Nanobody mutations against a bacterial acylphosphatase

Target acylphosphatase: MRRCLKILVTGKVQAVGYRKYVQAQATQLDIEGTIQNINDGSVNILICGKSTNLDEFIDVLYKGTKGSKVENVLVEPLSQTKDFRGVFRIIGMGEE

Starting nanobody (VHH, 112 residues): EVQLVESGGGLVQAGGSLRLSCVASGIGSSTDDMAWYRQPPGNERDWVATIFGRHMAQADSVKGRFTVSRDNAKNTLYLQMNSLEPEDTATYYCWDFGELIWGQGTLVTVSS

Predicted complex (target, then binder):
Amino acid sequence: MRRCLKILVTGKVQAVGYRKYVQAQATQLDIEGTIQNINDGSVNILICGKSTNLDEFIDVLYKGTKGSKVENVLVEPLSQTKDFRGVFRIIGMGEE
Amino acid sequence: EVQLVESGGGLVQAGGSLRLSCVASGIGSSTDDMAWYRQPPGNERDWVATIFGRHMAQADSVKGRFTVSRDNAKNTLYLQMNSLEPEDTATYYCWDFGELIWGQGTLVTVSS
């Protein structure tokens, strides 16, 4: 079934190629949503997709890139279903 | 129809522990995609913890003190709450975000 999640990723996850890595993996897993760098150094992700693919995607988030160091992945249900039109986008400014 | 019943709340002194239970029942019920929320007096519901598939996550404010778990044989979601603080006083709700069903809540009061 389709589920939507809000995810906050903490650690060394900005300017290390993390958002582009995540976008590629989300696309491969047929996951739609957004990923955004946050001013406190974390990364905020909104996603929707098939629940089994989202489960695998969380593993992808922990794995990260060669330059990243993921400390936590905070997974919260989204209170409302969102429509991202089948696309996973990087939003906002900042270094990849 | 799916129903969720929370239990295990009560009055406890600061530093103490409680274990909350959320029993899911009815046709199609499961503990696959569930969360704990809490509503402090006079405030909105806040996210506490999530179980999603094989993954578990807790809010930063309770990490290290609260642990979410499940027992599939009993169709029950648990919240183990240790090192309780007065700020943890709230009504605790389980939420099945697959079936979009809330439980009725169980009150936790932490006295100083």
């Amino acid at each position: 079934m389709r589920r939507c999640l809000k995810i906050l990723v903490t650690g060394k996850v900005q300017a290390v190629g993390y958002r582009k890595y995540v976008q590629a993996q989300a696309t491969q897993l047929d996951i739609e949503g957004t990923i955004q760098n946050i001013n406190d150094g974390s990364v905020n992700i909104l996603i929707c997709g098939k629940s089994t693919n989202l489960d695998e995607f969380i593993d992808v988030l922990y794995k990260g890139t060669k330059g990243s160091k993921v400390e936590n992945v905070l997974v919260e249900p989204l209170s409302q279903t969102k429509d991202f039109r089948g696309v996973f986008r990087i939003i906002g400014m900042g270094e990849e | 129809e799916v129903q969720l019943v929370e239990s295990g709340g009560g009055l406890v002194q600061a530093g103490g522990s409680l274990r909350l239970s959320c029993v899911a029942s009815g046709i199609g019920s499961s503990t696959d995609d569930m969360a704990w929320y809490r509503q402090p007096p006079g405030n909105e519901r806040d996210w506490v913890a999530t179980i999603f598939g094989r993954h578990m996550a807790q809010a930063d404010s309770v990490k290290g003190r609260f642990t979410v778990s499940r027992d599939n044989a009993k169709n029950t979601l648990y919240l183990q709450m240790n090192s309780l603080e007065p700020e943890d006083t709230a009504t605790y709700y389980c939420w099945d975000f697959g079936e979009l069903i809330w439980g009725q809540g169980t009150l936790v009061t932490v006295s100083s």

The site on the target comprised a helix bearing Ser51, Asp55, Ile58, Asp59 and Tyr62, a strand carrying Arg3 and Leu5, and another running from Val73 to Pro77. In the starting design, the nanobody's CDR2 lay against the helix and Val75, its framework Trp47 covered Leu74 to Glu76, and CDR1 and CDR3 met at Pro77. Numbering is sequential along each chain, not by an antibody scheme.

All structures and binding outcomes here are predictions, with no measured affinities behind them. Each trial mutated the nanobody and was compared with the parent sequence, the best design up to that point.

Trial 1 combined Ala35Leu in CDR1, Gly53Pro in CDR2 and Phe97Asn in CDR3, and was predicted to weaken binding greatly. The variant could not be placed reliably on the target. Ala35 and Phe97 had both rested on the target's Pro77, so crowding from leucine or the loss of a nonpolar partner may have mattered, as may proline's constraint on the loop.

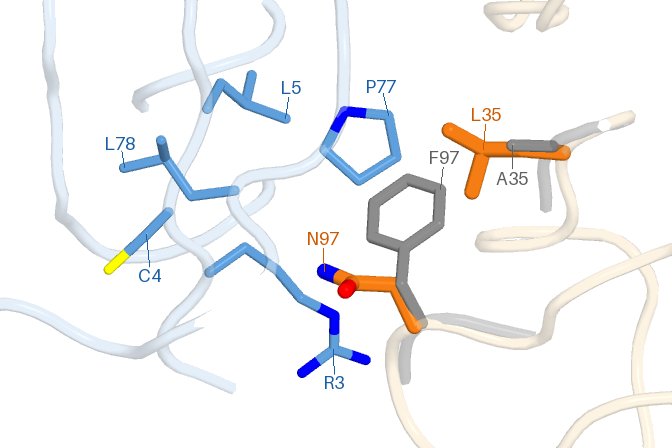
Phe97Asn and Ala35Leu overlaid on the parent's pose near target Arg3, Leu5 and Pro77, with old side chains gray, new ones orange and target residues blue. Here and below, any dashes link polar atoms that lie close in one sampled model; the text counts only contacts that most of the models share.

Trial 2 made Phe97Ile alone and gave a better predicted binder. Isoleucine kept the contact with the target's Pro77 and also lay against Arg3. In the nanobody framework, Tyr37 reached Pro77, while Lys63 stopped packing on target Asn72. A compact, branched hydrophobe apparently fitted between the strands better than a flat ring. This became the parent sequence.

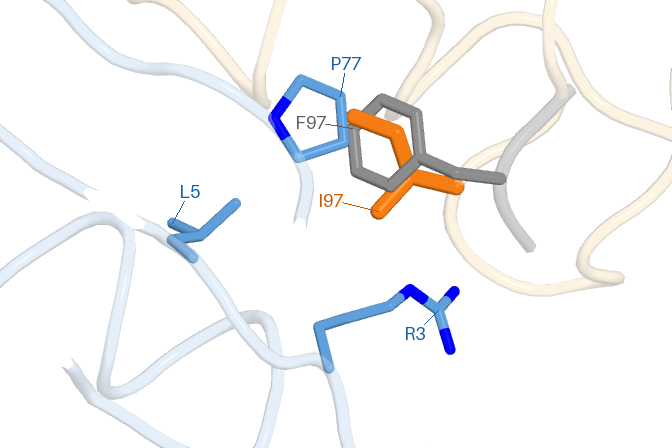
Phe97Ile with target Arg3, Leu5 and Pro77.

In trial 3, Arg54Lys and Ala57Ser, both in CDR2, were predicted to strengthen binding. In the parent, Arg54 had formed a salt bridge with the target's Asp59; lysine bridged both Asp55 and Asp59 and added a backbone hydrogen bond to Asp55. Ser57 stayed against target Leu74 and exchanged alanine's packing on Val75 for a hydrogen bond to its backbone. The nanobody's His55 also engaged the helix more closely. Either mutation could have supplied the gain, and both were carried forward.

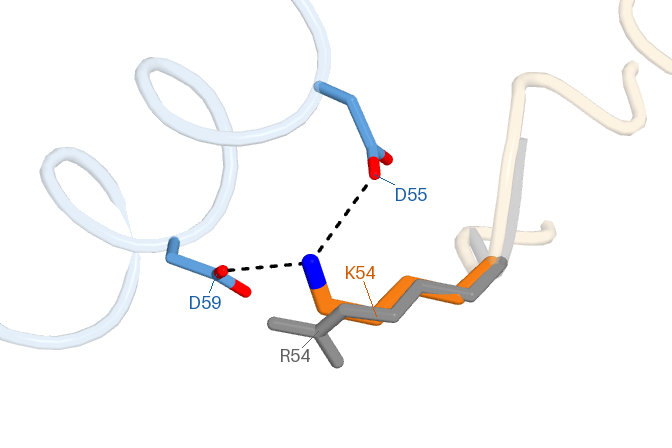
Arg54Lys with target Asp55 and Asp59.

Trial 4 introduced His55Tyr in CDR2 with Trp95Ile and Gly98Phe in CDR3, and was far inferior by the score. No dependable complex emerged. His55 had hydrogen-bonded to the target's Asp55 and Asp59, Trp95 had covered Pro77 and Ser79, and Gly98 had only grazed Arg3. With both loops altered, the cause could not be isolated.

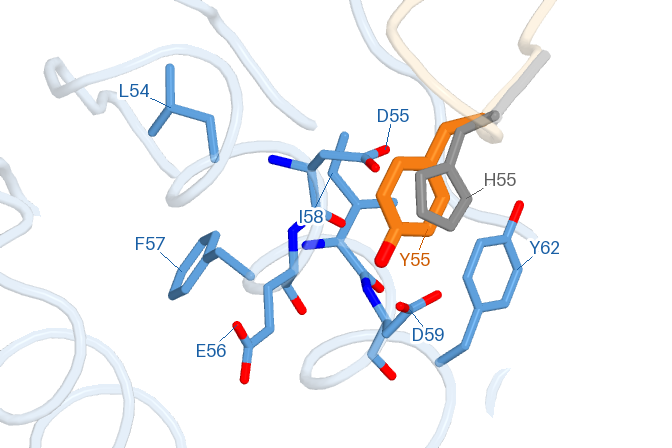
His55Tyr overlaid on the parent's pose, with target Asp55, Ile58, Asp59 and Tyr62.

Ala35Ser and Ser57Thr, in trial 5, produced a poorer predicted binder. Ser35 still touched the target's Pro77, and Thr57 kept the backbone hydrogen bond to Val75 while adding packing there. The nanobody's Asp33, however, lost a hydrogen bond to target Ser51. A hydroxyl may have suited the proline ring less well than alanine's methyl, but the contacts gave no clear explanation.

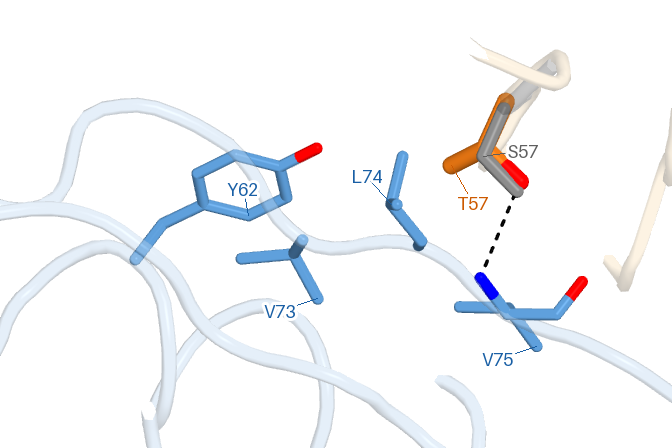
Ser57Thr with target Tyr62, Val73, Leu74 and Val75.

Trial 6 paired Phe52Leu with Ser57Asn in CDR2 and was predicted to weaken binding. Phe52 had spread across the target's Arg3, Leu5, Ser51, Leu54 and Asp55, whereas leucine no longer reached Arg3 or Ser51. Asn57 preserved the bond to the target's Val75 backbone, and the nanobody's Tyr37 left Pro77. The lost packing may have contributed, though the two mutations were not separated.

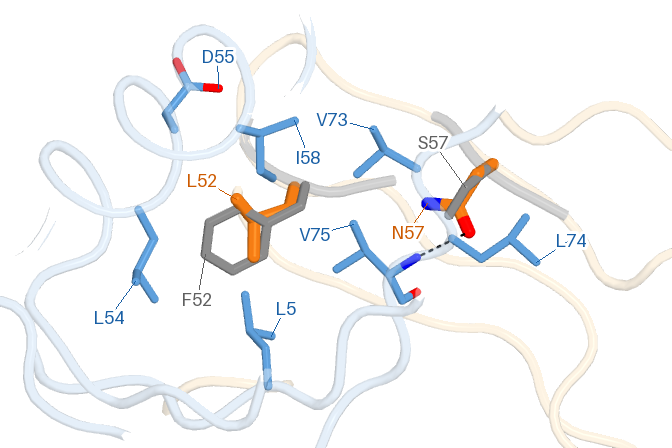
Phe52Leu and Ser57Asn with target Leu5, Leu54, Asp55, Leu74 and Val75.

Trial 7 brought together Ala35Glu, Phe52Val and Gly98Leu, yielding a much poorer predicted binder. Its position on the target was uncertain. Glutamate put a charge where alanine had met the target's Pro77, valine shortened the side chain facing Leu5, and leucine added bulk near Arg3. Any of these could have disturbed the fit.

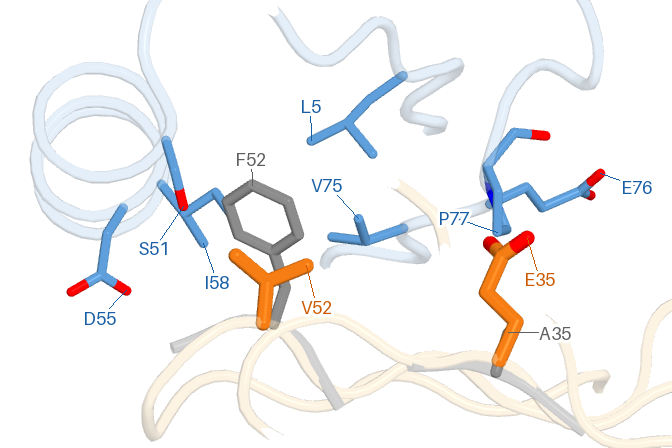
Phe52Val and Ala35Glu overlaid on the parent's pose, with target Leu5, Ile58, Glu76 and Pro77.

In trial 8, Gly98Ser alone was predicted to weaken binding sharply. Serine gained a hydrogen bond to the target's Arg3, and the nanobody's Thr50 picked up Pro77, but its Lys54 lost both the salt bridge and the backbone bond to target Asp55. Glycine permits backbone shapes that other residues disfavor, so replacing it may have shifted how the nanobody sat.

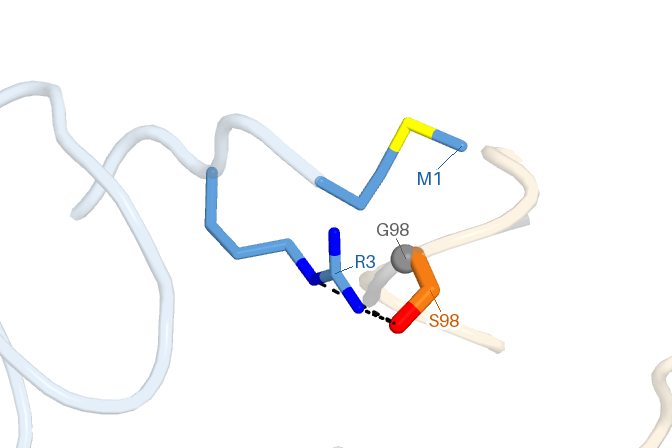
Gly98Ser with target Met1 and Arg3.

Trial 9, His55Ala with Ser57Asn, scored as far inferior to the parent sequence. The model found no convincing binding arrangement. Alanine could not reproduce histidine's side-chain bonds to the target's aspartates and offered much less surface to Ile58. Since Asn57 had been compatible with a defined complex in trial 6, losing histidine seemed the likelier cause.

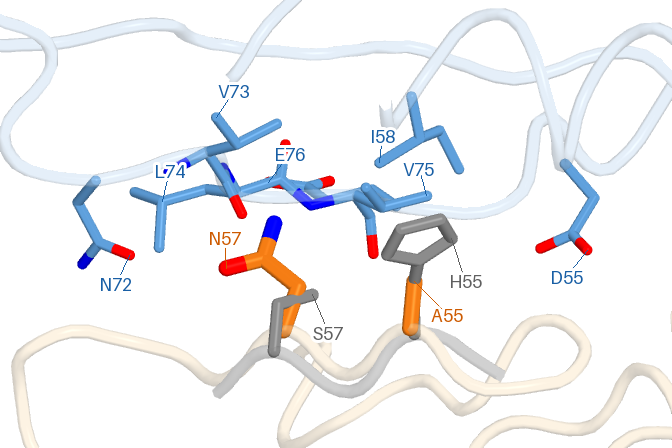
His55Ala and Ser57Asn overlaid on the parent's pose, with target Asp55, Ile58, Leu74 and Val75.

Lys54Tyr, in trial 10, made a much poorer predicted binder. Lysine had paired with the target's Asp55 and Asp59, while tyrosine made no lasting contact at all. The nanobody's His55 also lost its packing on Asp59, although Phe52 gained target Ile58. This single change suggested that the acidic face of the helix needed a positive partner.

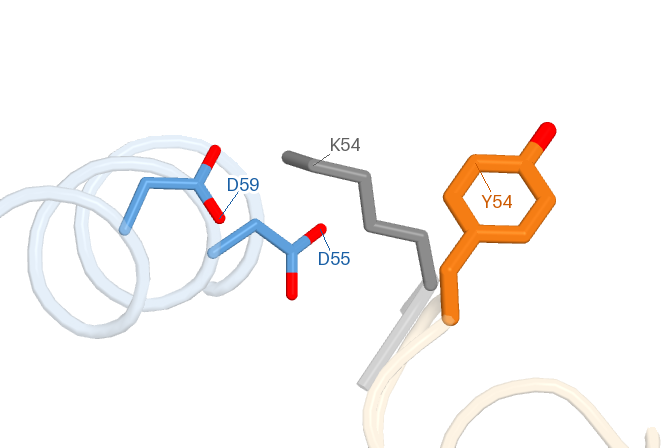
Lys54Tyr with target Asp55 and Asp59.

Trial 11 combined Phe52Tyr with Ser57Asn, and predicted binding fell steeply. No trustworthy pose was obtained. The variant differed from that of trial 6 only in having tyrosine rather than leucine at position 52. The longer, hydroxyl-tipped ring was perhaps hard to accommodate near the target's Leu5 and Leu54, at least alongside Asn57.

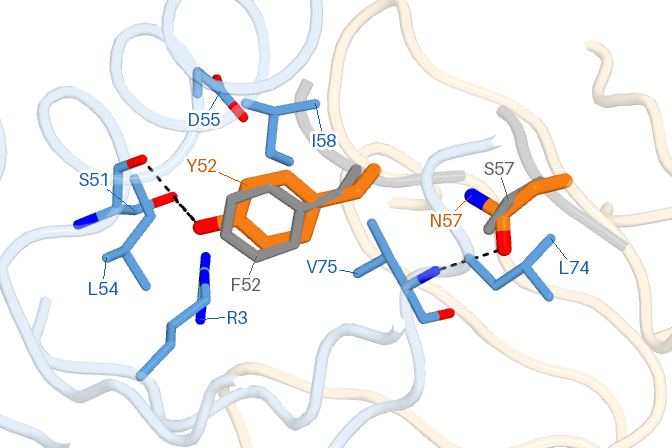
Phe52Tyr and Ser57Asn with target Arg3, Leu54, Asp55, Leu74 and Val75.

In trial 12, Phe52Val and Lys54Arg left predicted binding about the same. Valine traded the ring's broad coverage for contacts with the target's Leu5 and Ile58, and arginine reproduced lysine's bonds to the aspartates. The nanobody's Ser57 gained packing on target Val75, which Trp47 lost, and a bond to the Val73 backbone. Both substitutions appeared tolerable, though opposing effects could have cancelled. The parent sequence was retained.

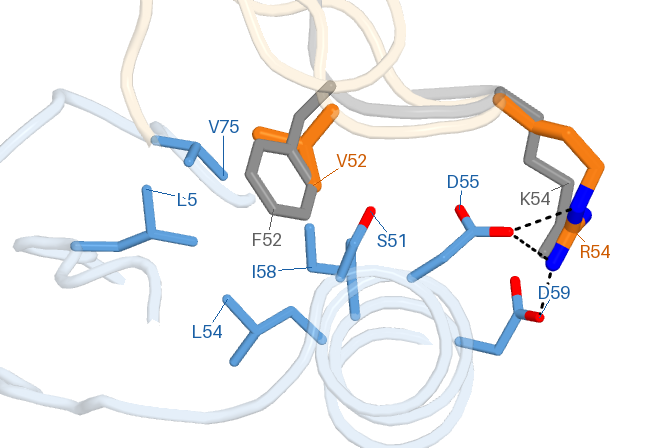
Phe52Val and Lys54Arg with target Leu5, Asp55, Ile58 and Asp59.

Trial 13 made Asp33Gln in CDR1 and was predicted to weaken binding severely. Aspartate had formed a salt bridge with the target's Arg3 and a hydrogen bond with Ser51; neutral glutamine managed only a hydrogen bond to Arg3. The nanobody's Lys54 and His55 also lost contacts with target Asp55, although Tyr37 gained a bond to the Pro77 backbone. The charge pair probably helped hold the neighboring loop against the helix.

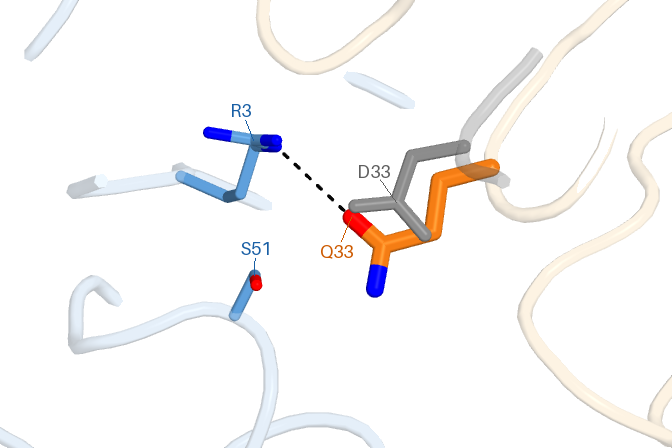
Asp33Gln with target Arg3 and Ser51.

Trial 14 joined Phe52Val and Gln58Tyr in CDR2 with Leu100Arg in CDR3, giving a better predicted binder. Val52 again sat on the target's Leu5 and Ile58. Tyr58, like glutamine, only brushed target Leu74, while Arg100 rested on Thr81 where leucine had scarcely reached Leu78 and Ser79. The nanobody's Ile97 gained target Leu5 and Ser57 gained Val75, though Trp47 left Val75 and His55 lost a side-chain bond to Asp55. Closer nonpolar packing may have helped, but no mutation could be credited alone. All three entered the parent sequence.

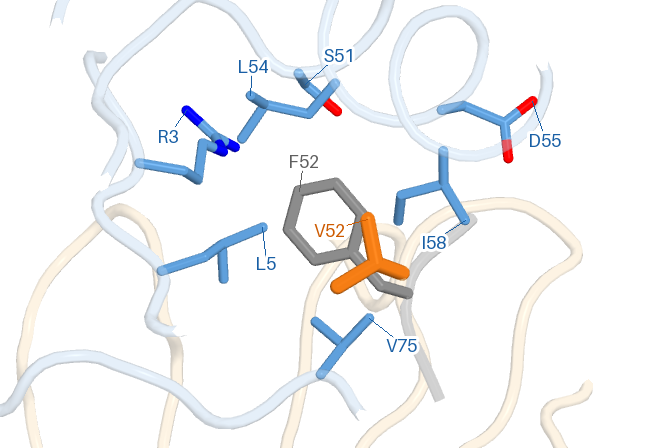
Phe52Val with target Arg3, Leu5, Leu54, Asp55 and Ile58.

Val52Ser, in trial 15, was inferior by the score. Serine barely reached the target's Leu5, Asp55 and Ile58, whereas valine had packed against Leu5 and Ile58. The small polar side chain presumably left this hydrophobic patch poorly covered.

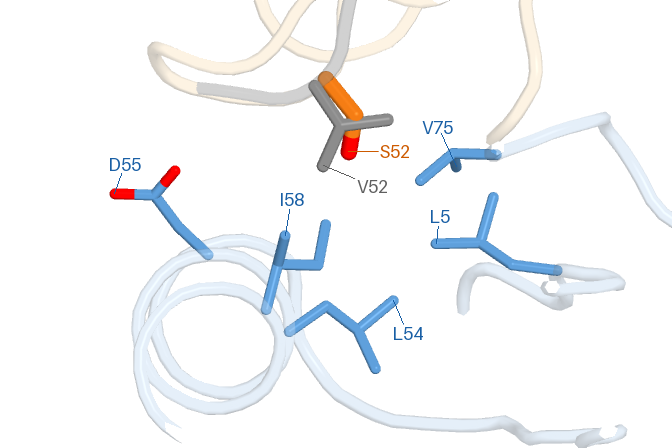
Val52Ser with target Leu5, Leu54, Asp55, Ile58 and Val75.

Trial 16 paired Asp32Ala in CDR1 with His55Trp, with no appreciable change in predicted binding. Position 32 stayed at the fringe, near the target's Ser51. Tryptophan kept histidine's packing on target Asp55, Ile58 and Tyr62 and its bond to the Asp55 backbone, but exchanged a hydrogen bond to Asp59 for another to Asp55. A larger ring with an NH donor seemed able to do a similar job. Neither mutation was kept.

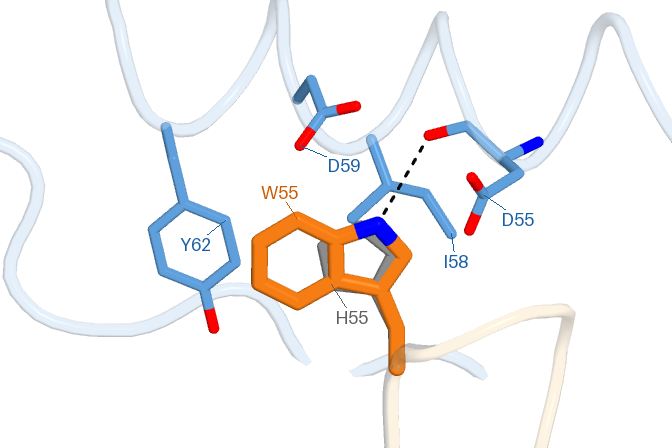
His55Trp with target Asp55, Ile58, Asp59 and Tyr62.

In trial 17, Arg100Lys gave a roughly equivalent predicted binder. Lysine gave up the packing on the target's Thr81 and hydrogen-bonded to the backbone of Arg2 instead. This edge of the site apparently accepted either long basic side chain, and arginine stayed.

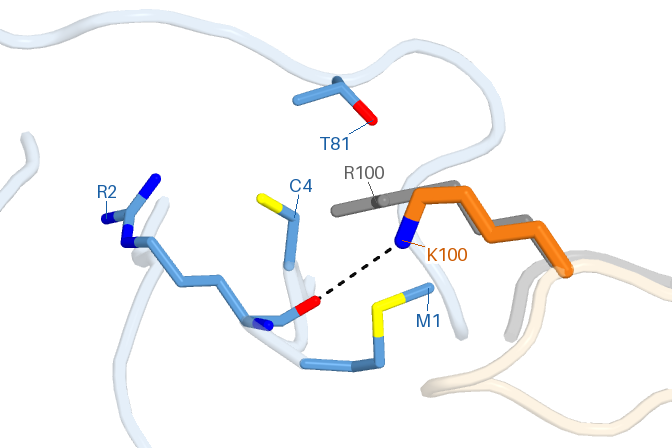
Arg100Lys with target Met1, Arg2, Cys4 and Thr81.

Trial 18 introduced Ser30Asn in CDR1 and Met56Lys in CDR2, and was level with the parent sequence by the score. Position 30 only skimmed the target's Arg3 before and after, and position 56 had no persistent contact with either side chain. Both probably lay too far out to matter, and neither mutation was adopted.

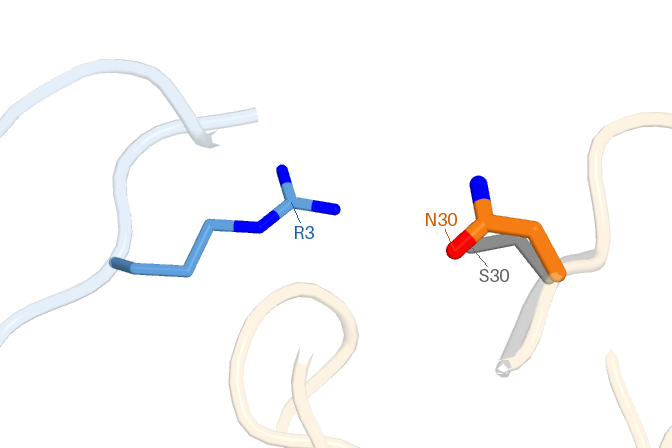
Ser30Asn with target Arg3.

Trial 19 combined Ala35Val with Ile97Gln and was predicted to weaken binding greatly. Val35 remained on the target's Pro77. Glutamine kept Arg3 and hydrogen-bonded to the backbones of target Cys4 and Leu78, but lost isoleucine's packing on Leu5 and Pro77. The nanobody's Trp47 and Val52 gained contacts, while Arg100 left target Thr81. The polar bonds probably failed to repay the lost hydrophobic contact, although valine's added bulk may also have counted.

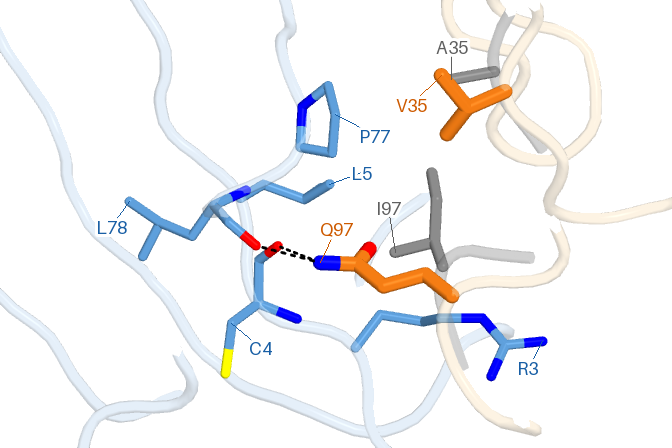
Ile97Gln and Ala35Val with target Arg3, Cys4, Leu5, Pro77 and Leu78.

The best design overall came from trial 14 and carried Phe52Val, Arg54Lys, Ala57Ser, Gln58Tyr, Phe97Ile and Leu100Arg. It was a far better predicted binder than the starting nanobody, with a confidently modelled interface.

Final nanobody: EVQLVESGGGLVQAGGSLRLSCVASGIGSSTDDMAWYRQPPGNERDWVATIVGKHMSYADSVKGRFTVSRDNAKNTLYLQMNSLEPEDTATYYCWDIGERIWGQGTLVTVSS

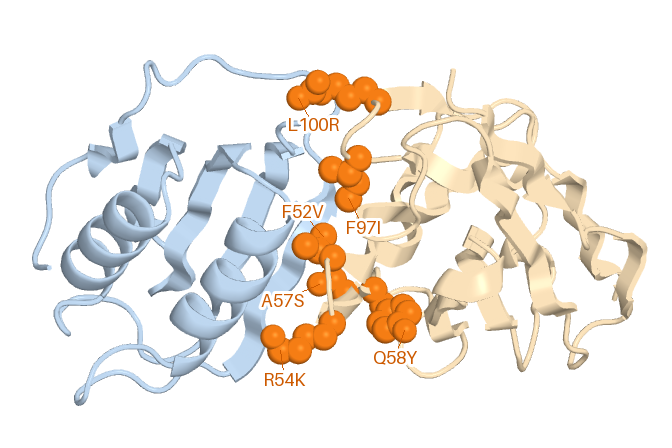
The whole final complex, with the target pale blue, the nanobody pale orange and side chains that differ from the start shown as orange spheres.

For this target, the predictions favored a nonpolar center flanked by matched charges. On the nanobody, that meant an acidic Asp33 facing the target's Arg3, and lysine or arginine at position 54 facing Asp55 and Asp59. Position 55 suited a hydrogen-bond-donating ring, histidine or tryptophan, against the helix. The compact hydrophobes Val52 and Ile97 covered the target's Leu5, Ile58 and Pro77, with the nanobody's Ala35, Tyr37 and Trp95 also surrounding that proline. Its Thr50 and Ser57 bonded to the target's Val75 backbone, while Trp47 covered Leu74 and Glu76.

The predictions argued against neutralizing nanobody positions 33 or 54, putting polar side chains at 52 or 97, or replacing Gly98. Every variant that changed Ala35 also fared worse, though always with other mutations present. Positions 30, 32 and 56 appeared permissive, and position 100 accepted either arginine or lysine. A new hydrogen bond was not enough when it came with the loss of a salt bridge or of hydrophobic packing.